A protein surface crowded with carboxylates is awkward to bind, because each acid that a binder covers loses water and needs a hydrogen bond or a countercharge in return. The site on this target, a KTSC domain-containing protein from unclassified Candidatus Hydrogenedentes, also mixes in arginines and hydrophobic side chains across its helices, strands and loops.

Target sequence: MKTTAMASLKRITSAQMEAEHQALLRAFVYDAEGNTLTLHIRYPYEVDLDTIQTPSDLLGQVHHLSMKAWMTNVHLHFFIQRVCEIKEWNIYR

The binder is an antibody Fv, numbered sequentially along each chain.

Starting design: VH: EVQLVQSGAEVKKPGESLKISCKGSGYDFTERPISWVRQMPGKGLEWMGFIHPGSGKKNYAPSFQGQVTISADKSISTAYLQWSSLKASDTAMYYCARMPLISPDYNFASWGQGTLVTVSS VL: DIQMTQSPSSLSASVGDRVTITCRASQSIIDFLAWYQQKPGKAPKLLIYAASNLQSGVPSRFSGSGSGTDFTLTISSLQPEDFATYYCQQLYKRPLTFGQGTKVEIK

Here is the predicted structure of the unmutated complex.
């Protein structure tokens, strides 16, 4: 009973996490030609990744985005994660 | 719906200039980059470079840098690929395309029909 | 530049066969990979984007998998209209290089 209930909870949690990840992937559109990441949260907001050359540049963008009324902690976290993945930076975690 | 319509086939001699066109319709032409892709006879696809018509930002693949010019006239929703002096090795099919986005709901059928360029003596 | 190596370069198959085509990147491209189908005299057609997402209007017999450097396009049951050349393309870093192509022919 406990094992079955915990297995059910794990499946629900894993399915919810995957659905949330897919929603974030849909909201964050990468265009390799322009090297842009467009955030479809409230309206399309384009970030030019060529302007992010150092981790300090990333911090500047995070600061700017954190001031947007439509920005949420989940989206800001994903923004940092996605940019670090694209840049191959190990400054995150 | 999105359409990319290219100019017609060209038969040229070495040393001549050429400018081929790609007209976009069904979307905001200034919103997305246009790429050019070469396919030599019997060969695969080669990405040549792009232009973003809204910003004017462009880049070339290294092997095409200095060999061609990519441009756009956003007032008529048209991108161009241009040679100042054609070589026989420029004989190929040339496509314009909107490259797919990585996490998008916006990946339409986005290739032009192709422009065959034949350069021979 | 990131090189994309497809294998096999060609294959012969019968209608109903399961077909598997692989694409290997010379460095990690995360999941930034597309698959295309091209028939003679026609422009390429997008099948798969972001390694595993089926493009709208593409039959469900097509699927993509992989991440990092190794990617696979699978056709679960080959149909007569699927005889074509298939290309992968990395969409991670410029230049946005294609694989050499895989020609699928009728056995």
């Amino acid at each position: 009973m406990k094992t079955t209930a915990m297995a059910s909870l794990k499946r629900i949690t894993s399915a919810q996490m995957e659905a949330e990840h897919q929603a974030l992937l849909r909201a964050f559109v990468y265009d390799a030609e322009g090297n842009t990441l467009t955030l479809h949260i409230r309206y399309p907001y384009e970030v030019d990744l060529d302007t992010i050359q150092t981790p300090s540049d990333l911090l500047g963008q995070v600061h700017h985005l954190s001031m947007k009324a439509w920005m949420t902690n989940v989206h800001l976290h994903f923004f940092i994660q996605r940019v670090c993945e694209i840049k191959e930076w190990n400054i995150y975690r | 719906e999105v359409q990319l319509v290219q100019s017609g086939a060209e038969v040229k001699k070495p040393g001549e200039s050429l400018k081929i066109s790609c007209k976009g319709s069904g979307y905001d032409f200034t919103e997305r980059p246009i790429s050019w892709v070469r396919q030599m006879p019997g060969k695969g696809l080669e990405w040549m470079g792009f232009i973003h018509p809204g910003s004017g930002k462009k880049n070339y693949a290294p092997s095409f840098q200095g060999q061609v010019t990519i441009s756009a006239d956003k007032s008529i929703s048209t991108a161009y690929l241009q040679w100042s002096s054609l070589k026989a090795s420029d004989t190929a099919m040339y496509y314009c395309a909107r490259m797919p986005l990585i996490s998008p709901d916006y990946n339409f059928a986005s290739w032009g029909q192709g422009t065959l360029v034949t350069v021979s003596s | 530049d990131i090189q994309m190596t497809q294998s096999p370069s060609s294959l012969s198959a019968s209608v109903g066969d399961r077909v598997t085509i692989t694409c290997r990147a010379s460095q990690s491209i995360i999941d930034f990979l597309a698959w295309y189908q091209q028939k003679p005299g026609k422009a390429p057609k997008l099948l798969i984007y972001a390694a595993s997402n089926l493009q709208s209007g593409v039959p469900s017999r097509f699927s993509g998998s992989g991440s990092g450097t190794d990617f696979t396009l699978t056709i679960s049951s080959l149909q007569p209209e699927d005889f074509a050349t298939y290309y992968c393309q990395q969409l991670y870093k410029r230049p946005l290089t294609f694989g050499q192509g895989t020609k699928v022919e009728i056995k």

All structures and binding outcomes here come from a computer model, with nothing measured. Each mutant is built from, and compared with, the parent sequence, meaning the best design so far.

The first mutant combines heavy-chain K57→N and I102→A, and its predicted binding outlook is strongly negative. K57, in CDR-H2, forms salt bridges with target D48 and D50 and hydrogen-bonds to the backbone of target G34, while I102 only grazes the target. The mutant cannot be placed reliably, but a short, neutral asparagine would be a poor partner for the paired acids.

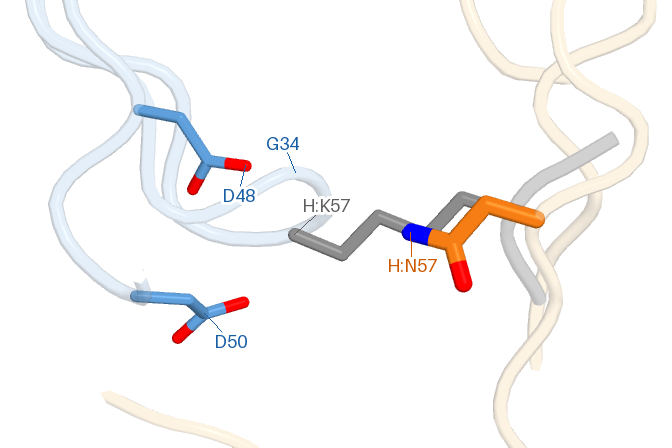
Heavy-chain K57→N overlaid on the parent pose near target G34, D48 and D50, with the old side chain gray, the new one orange and target residues blue. Dashes in these pictures mark polar contacts in a single prediction; some don't hold up in repeat predictions, and the text doesn't count them.

Following heavy-chain P33→Q and light-chain D31→Q, the complex is predicted to bind far more weakly. In the parent, the CDR-H1 proline rests against target D31 and E33, and the CDR-L1 aspartate pairs with target R82. Glutamine offers neither a compact ring nor a charge. Either loss might matter, and the mutant's pose is too uncertain to separate them.

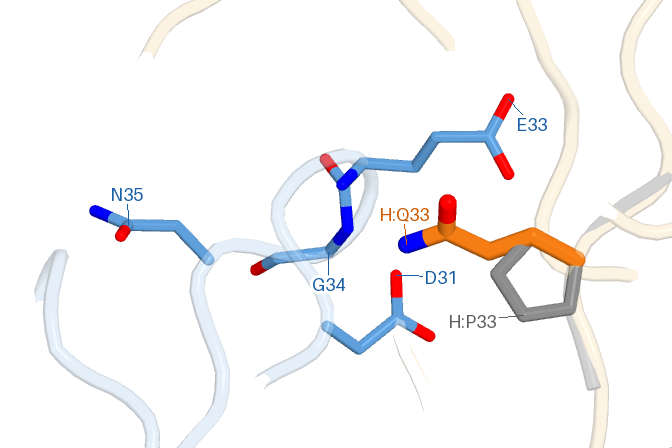
Heavy-chain P33→Q overlaid on the parent pose near target D31 and E33.

With heavy-chain F50→L and light-chain L91→G installed, the antibody is expected to be an inferior binder. F50 lies against target E33, while L91 just brushes target Y30 and A32. No dependable pose emerges. Both swaps remove bulk, which may leave the pocket around the glutamate less well supported.

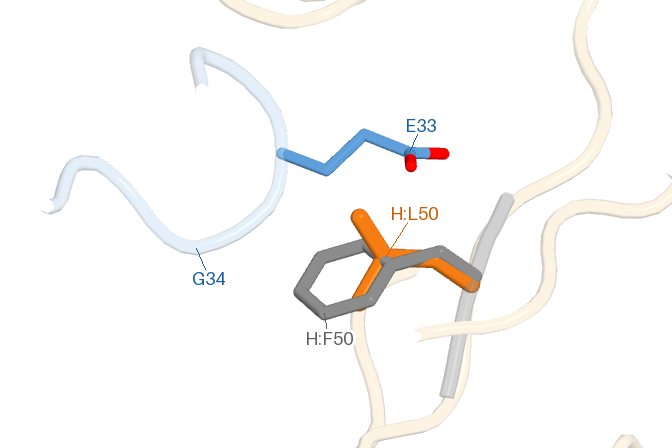
Heavy-chain F50→L overlaid on the parent pose near target E33 and G34.

For heavy-chain Y106→V with light-chain F32→N, the computed outlook is much worse. Y106, in CDR-H3, touches and hydrogen-bonds to target H40, and F32, in CDR-L1, covers target Y30 and I86. The new contacts are unresolved, though a small polar amide seems ill suited to that hydrophobic patch.

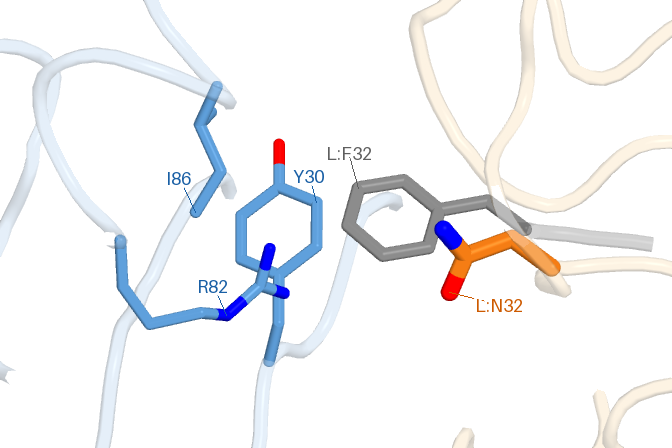
Light-chain F32→N beside target Y30, R82 and I86.

Following heavy-chain F50→K and S103→K, modelled binding is severely impaired. Lysine at position 50 might seem a natural match for target E33, but it gives up the ring that lies against that residue. S103 skims target L25, R26 and V29, so a lysine there could crowd the surface or repel the arginine. Without a trustworthy pose, both ideas remain guesses.

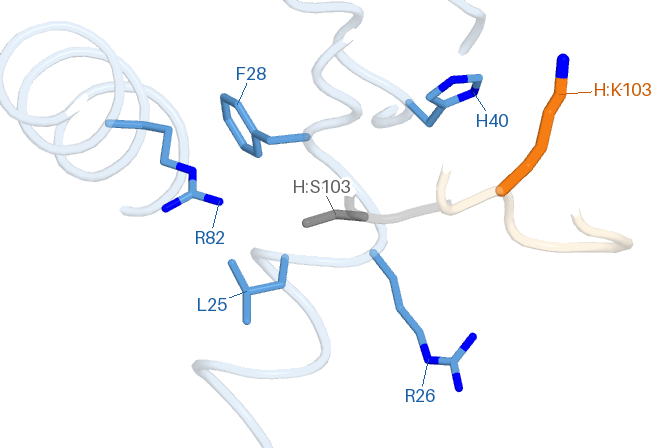
Heavy-chain S103→K overlaid on the parent pose near target L25, R26 and F28.

With light-chain L91→M and R94→N in CDR-L3, the antibody is predicted to be a poorer binder. L91 makes only glancing contact, but R94 lies along target E33, hydrogen-bonds to its backbone and forms a salt bridge with target D50. The mutant's placement is uncertain, and asparagine probably lacks the reach and charge to do those jobs.

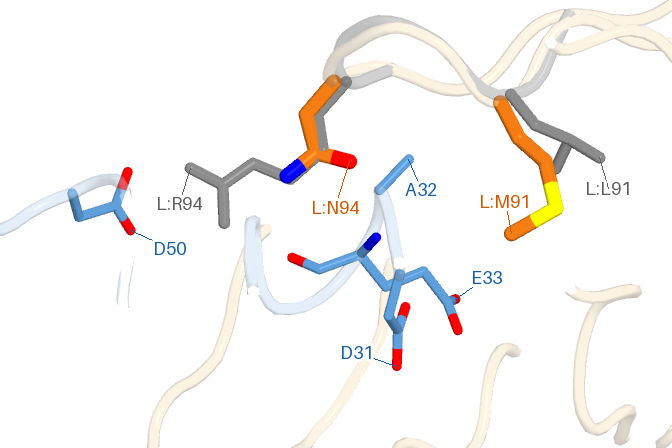
Light-chain R94→N and L91→M overlaid on the parent pose near target A32, E33 and D50.

Heavy-chain I102→P with light-chain R94→K has a strongly negative predicted outlook. Lysine keeps the charge that pairs with target D50 but lacks arginine's broad hydrogen-bonding head. Proline replaces a residue that only grazes target Y30 and R82, yet it also removes a backbone NH and constrains CDR-H3. No reliable structure shows which matters more.

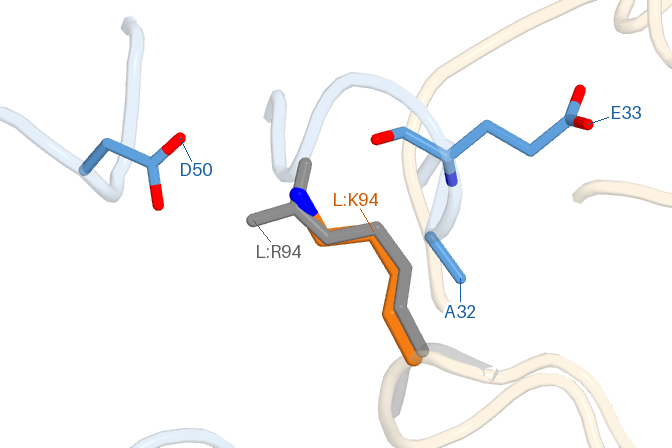
Light-chain R94→K overlaid on the parent pose near target E33 and D50.

Following heavy-chain F50→R and light-chain F32→K, predicted binding falls steeply, and the model finds no settled arrangement. The rings that meet target E33 and the target Y30/I86 patch both become flexible cations. Even on an acidic site, added charge apparently does not make up for lost aromatic surface.

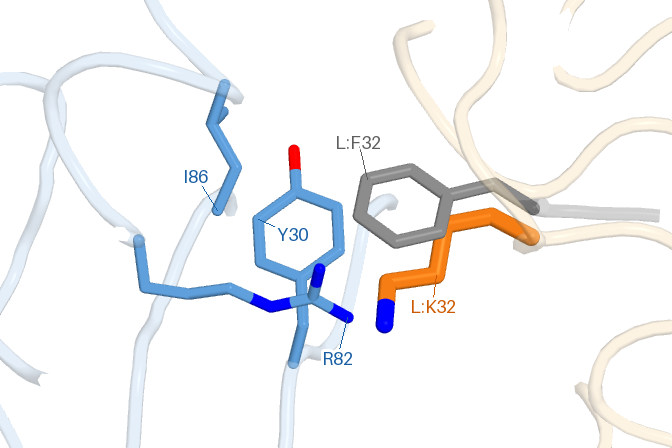
Light-chain F32→K overlaid on the parent pose near target Y30, R82 and I86.

With heavy-chain D105→N and light-chain Y92→D installed, the antibody is expected to be a far weaker binder. D105 gives up the charge that pairs with target R26. Y92 lies on target I86 and hydrogen-bonds to target E88 and, through backbone groups, to target Y30 and I86. The new pose is unclear, but aspartate would trade the ring for a negative charge near an acid.

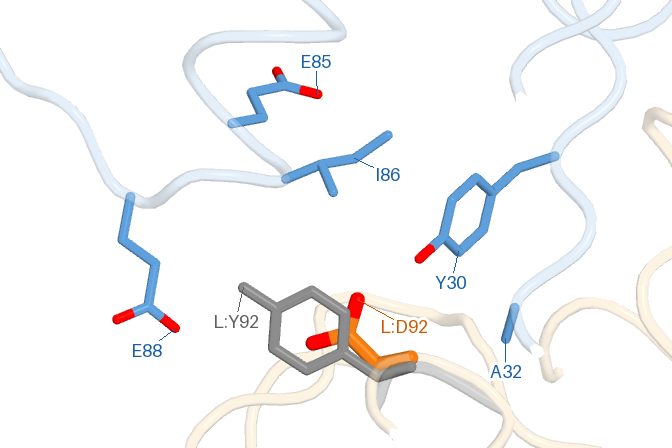
Light-chain Y92→D overlaid on the parent pose near target Y30, I86 and E88.

For heavy-chain L101→Y with light-chain L96→D, the modelled outlook is very poor. L101 fits against target V29 and D31, where tyrosine may be too large. L96 flanks target E33, so aspartate would set one carboxylate beside another in an enclosed space. Both are inferences from the parent, as the mutant has no credible pose.

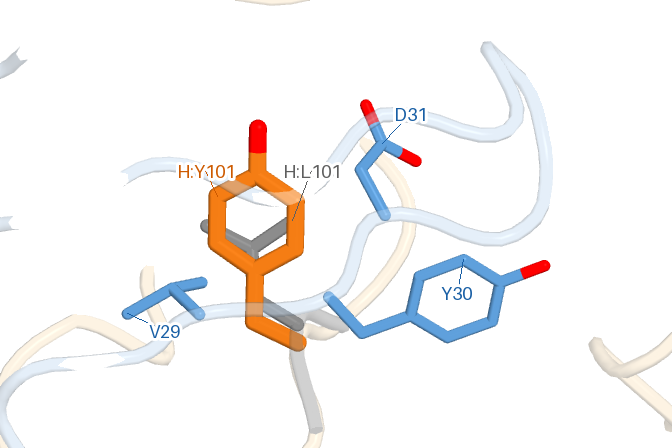
Heavy-chain L101→Y beside target V29, Y30 and D31.

Following heavy-chain F50→Y and light-chain F32→V, computed binding is much reduced. Tyrosine keeps the ring beside target E33 and adds a hydroxyl, while valine stays hydrophobic but offers target Y30 and I86 less surface. The contacts cannot be resolved, so the mild-looking tyrosine swap is neither blamed nor cleared.

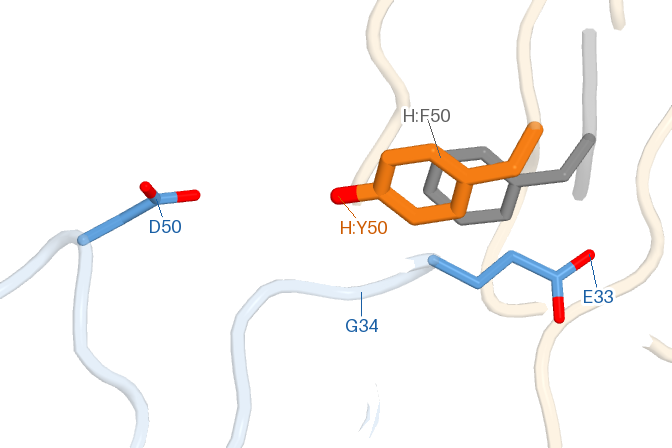
Heavy-chain F50→Y beside target E33, G34 and D50.

With heavy-chain D105→R and light-chain D31→E installed, the antibody is predicted to be a greatly inferior binder. The parent aspartates pair with target R26 and R82, respectively. One swap reverses a charge and the other merely lengthens the side chain, so repulsion from R26 is the likelier cause, although no firm pose confirms it.

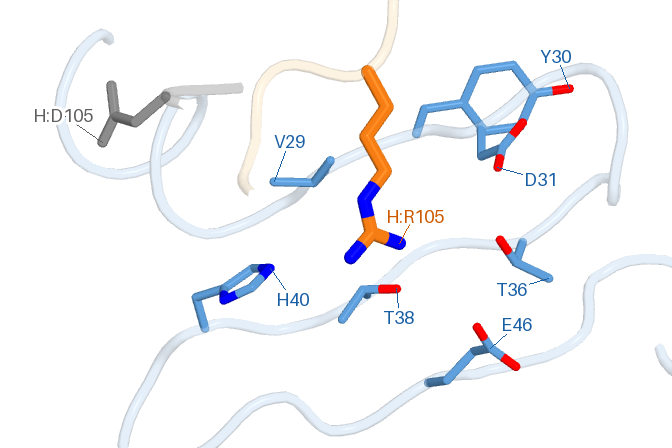
Heavy-chain D105→R overlaid on the parent pose near target V29, D31 and H40.

Heavy-chain S35→T with L101→I has a positive predicted outlook, and this mutant becomes the parent sequence. Threonine keeps serine's hydrogen bond to target E33 and adds a methyl group. Isoleucine stays on target V29 but loses target D31. Elsewhere, heavy-chain I102 and P104 settle against target R26 and H40, respectively, light-chain I30 reaches target I86, and heavy-chain Y106 no longer rests on H40. The gain may reflect this resettling and cannot be assigned to one swap.

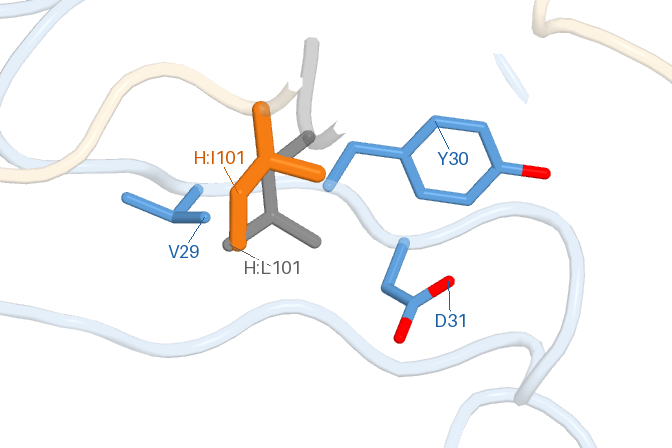
Heavy-chain L101→I beside target V29, Y30 and D31.

Following heavy-chain F50→L and light-chain Y49→W, the complex is predicted to bind far less well, with no dependable pose. Leucine again removes the ring beside target E33. Y49 is a framework residue without steady target contact, so any harm from the larger tryptophan may be indirect.

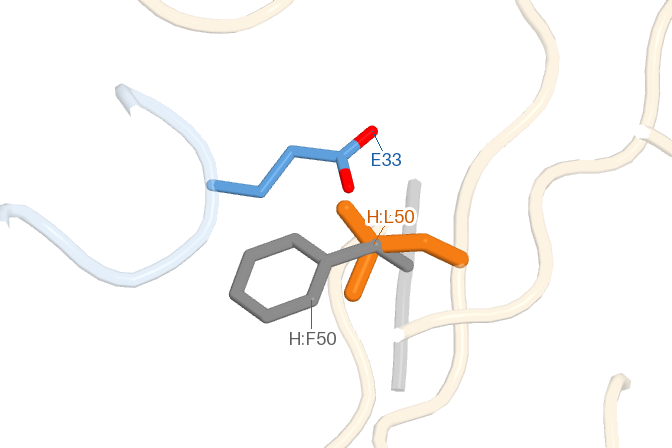
Heavy-chain F50→L beside target E33.

With heavy-chain T35→S and K57→R installed, the antibody is expected to be a much poorer binder. Serine has already proved able to hydrogen-bond to target E33 in the starting model, so suspicion leans toward arginine. It keeps the charge, but its wider head may not fit where lysine meets target D50 and the G34 backbone. The mutant's own contacts are undetermined.

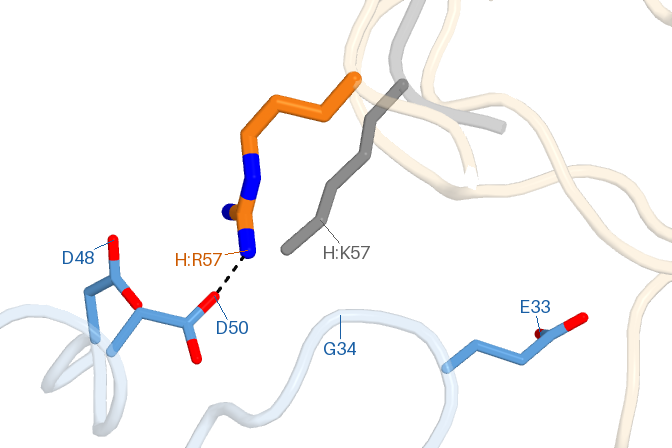
Heavy-chain K57→R overlaid on the parent pose near target G34, D48 and D50.

For heavy-chain I101→L with Y106→K, the predicted outlook is strongly positive, and this mutant becomes the parent sequence. The restored leucine reaches target D31 again as well as V29. On the heavy chain, I102 gains a backbone-to-backbone hydrogen bond with target Y30, T35 closes against target E33, and K57 regains its salt bridge with target D48. Heavy-chain I102 and P104 leave target R26 and H40, and light-chain D31 loses its bridge to target R82.

Neither the outgoing tyrosine nor the lysine holds a steady target contact, so contacts do not explain the role of position 106. It may influence how CDR-H3 sits, or add favorable charge near an acidic target.

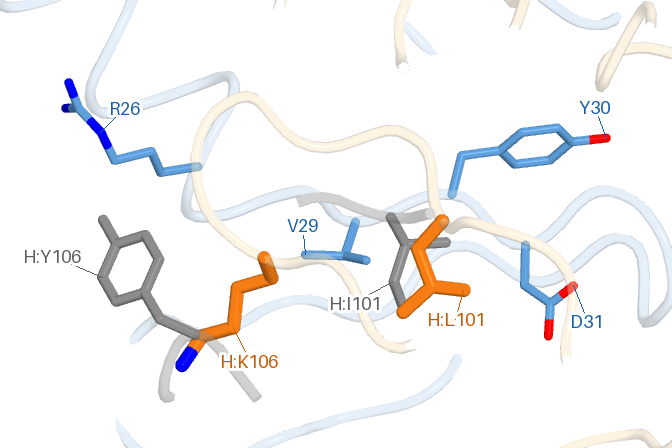
Heavy-chain I101→L and Y106→K with target R26, V29, Y30 and D31.

Following heavy-chain S103→T and light-chain I30→T, modelled binding drops sharply. Serine sits against target V29, whereas threonine only grazes V29 and Y30. On the light chain, position 30 loses its hold on target E85 and I86, F32 leaves target R82, and Y92 loses its backbone-mediated hydrogen bonds to target Y30 and I86. Heavy-chain F50 picks up target G34, but the light-chain edge appears to loosen, perhaps for want of isoleucine's hydrophobic bulk.

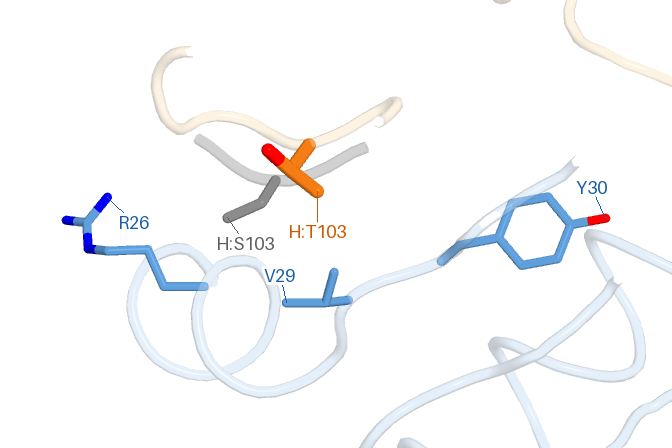
Heavy-chain S103→T beside target R26, V29 and Y30.

With heavy-chain K57→L and light-chain Y92→Q installed, the antibody is predicted to be a far inferior binder. Leucine only brushes target G34, losing that hydrogen bond and the salt bridges to target D48 and D50. Glutamine preserves the backbone-mediated bonds to target Y30 and I86, but loses tyrosine's packing against I86 and its bond to target E88. Those backbone bonds seem insufficient when the side-chain contacts at both positions go.

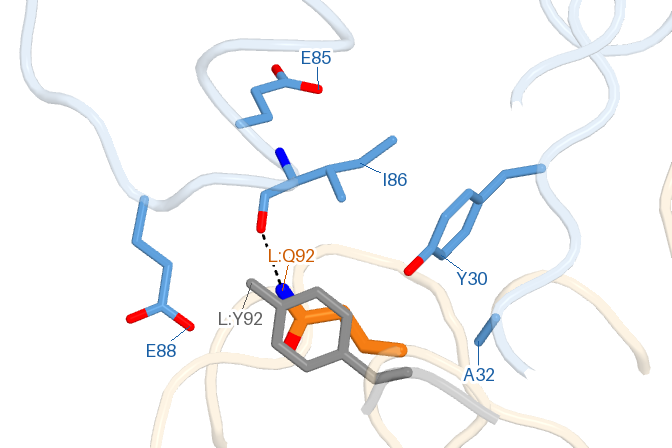
Light-chain Y92→Q beside target Y30, I86 and E88.

The best design overall carries heavy-chain S35→T and Y106→K, with heavy-chain L101 back in place. It is predicted to bind far better than the starting design, through a confidently modelled interface.

Final design: VH: EVQLVQSGAEVKKPGESLKISCKGSGYDFTERPITWVRQMPGKGLEWMGFIHPGSGKKNYAPSFQGQVTISADKSISTAYLQWSSLKASDTAMYYCARMPLISPDKNFASWGQGTLVTVSS VL: DIQMTQSPSSLSASVGDRVTITCRASQSIIDFLAWYQQKPGKAPKLLIYAASNLQSGVPSRFSGSGSGTDFTLTISSLQPEDFATYYCQQLYKRPLTFGQGTKVEIK

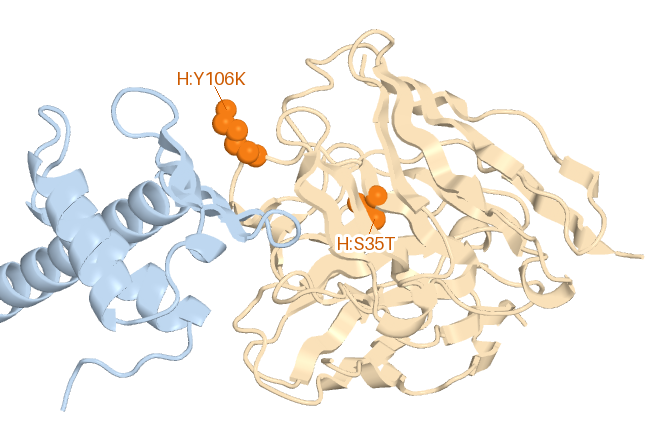
The whole final complex, with the target pale blue, the binder pale orange and side chains that differ from the start as orange spheres.

Because the swaps come in pairs, preferences at single positions remain inferences. The predictions favor a snug pocket for target E33, with hydrogen bonds from heavy-chain T35 and W47 and walls formed by heavy-chain P33, F50 and M99 and light-chain L96. Beside it, they favor long cations, specifically lysine at heavy-chain 57 for target D48 and D50 and arginine at light-chain 94 for D50.

Along the target strand, the models favor leucine at heavy-chain 101 against V29 and D31, a free backbone at 102 for bonding to Y30, and a small serine at 103. Heavy-chain D105 supplies the acid for target R26, while position 106 accepts lysine and needs no direct contact. The target Y30/I86 patch suits hydrophobic and aromatic cover from light-chain I30, F32 and Y92, with Y92 and K93 also engaging target E88.

The predictions argue against shrinking or charging the aromatic contacts, placing acids near target E33 or E88, and facing target R26 with a cation. They also caution against assuming that lysine and arginine are interchangeable at this site.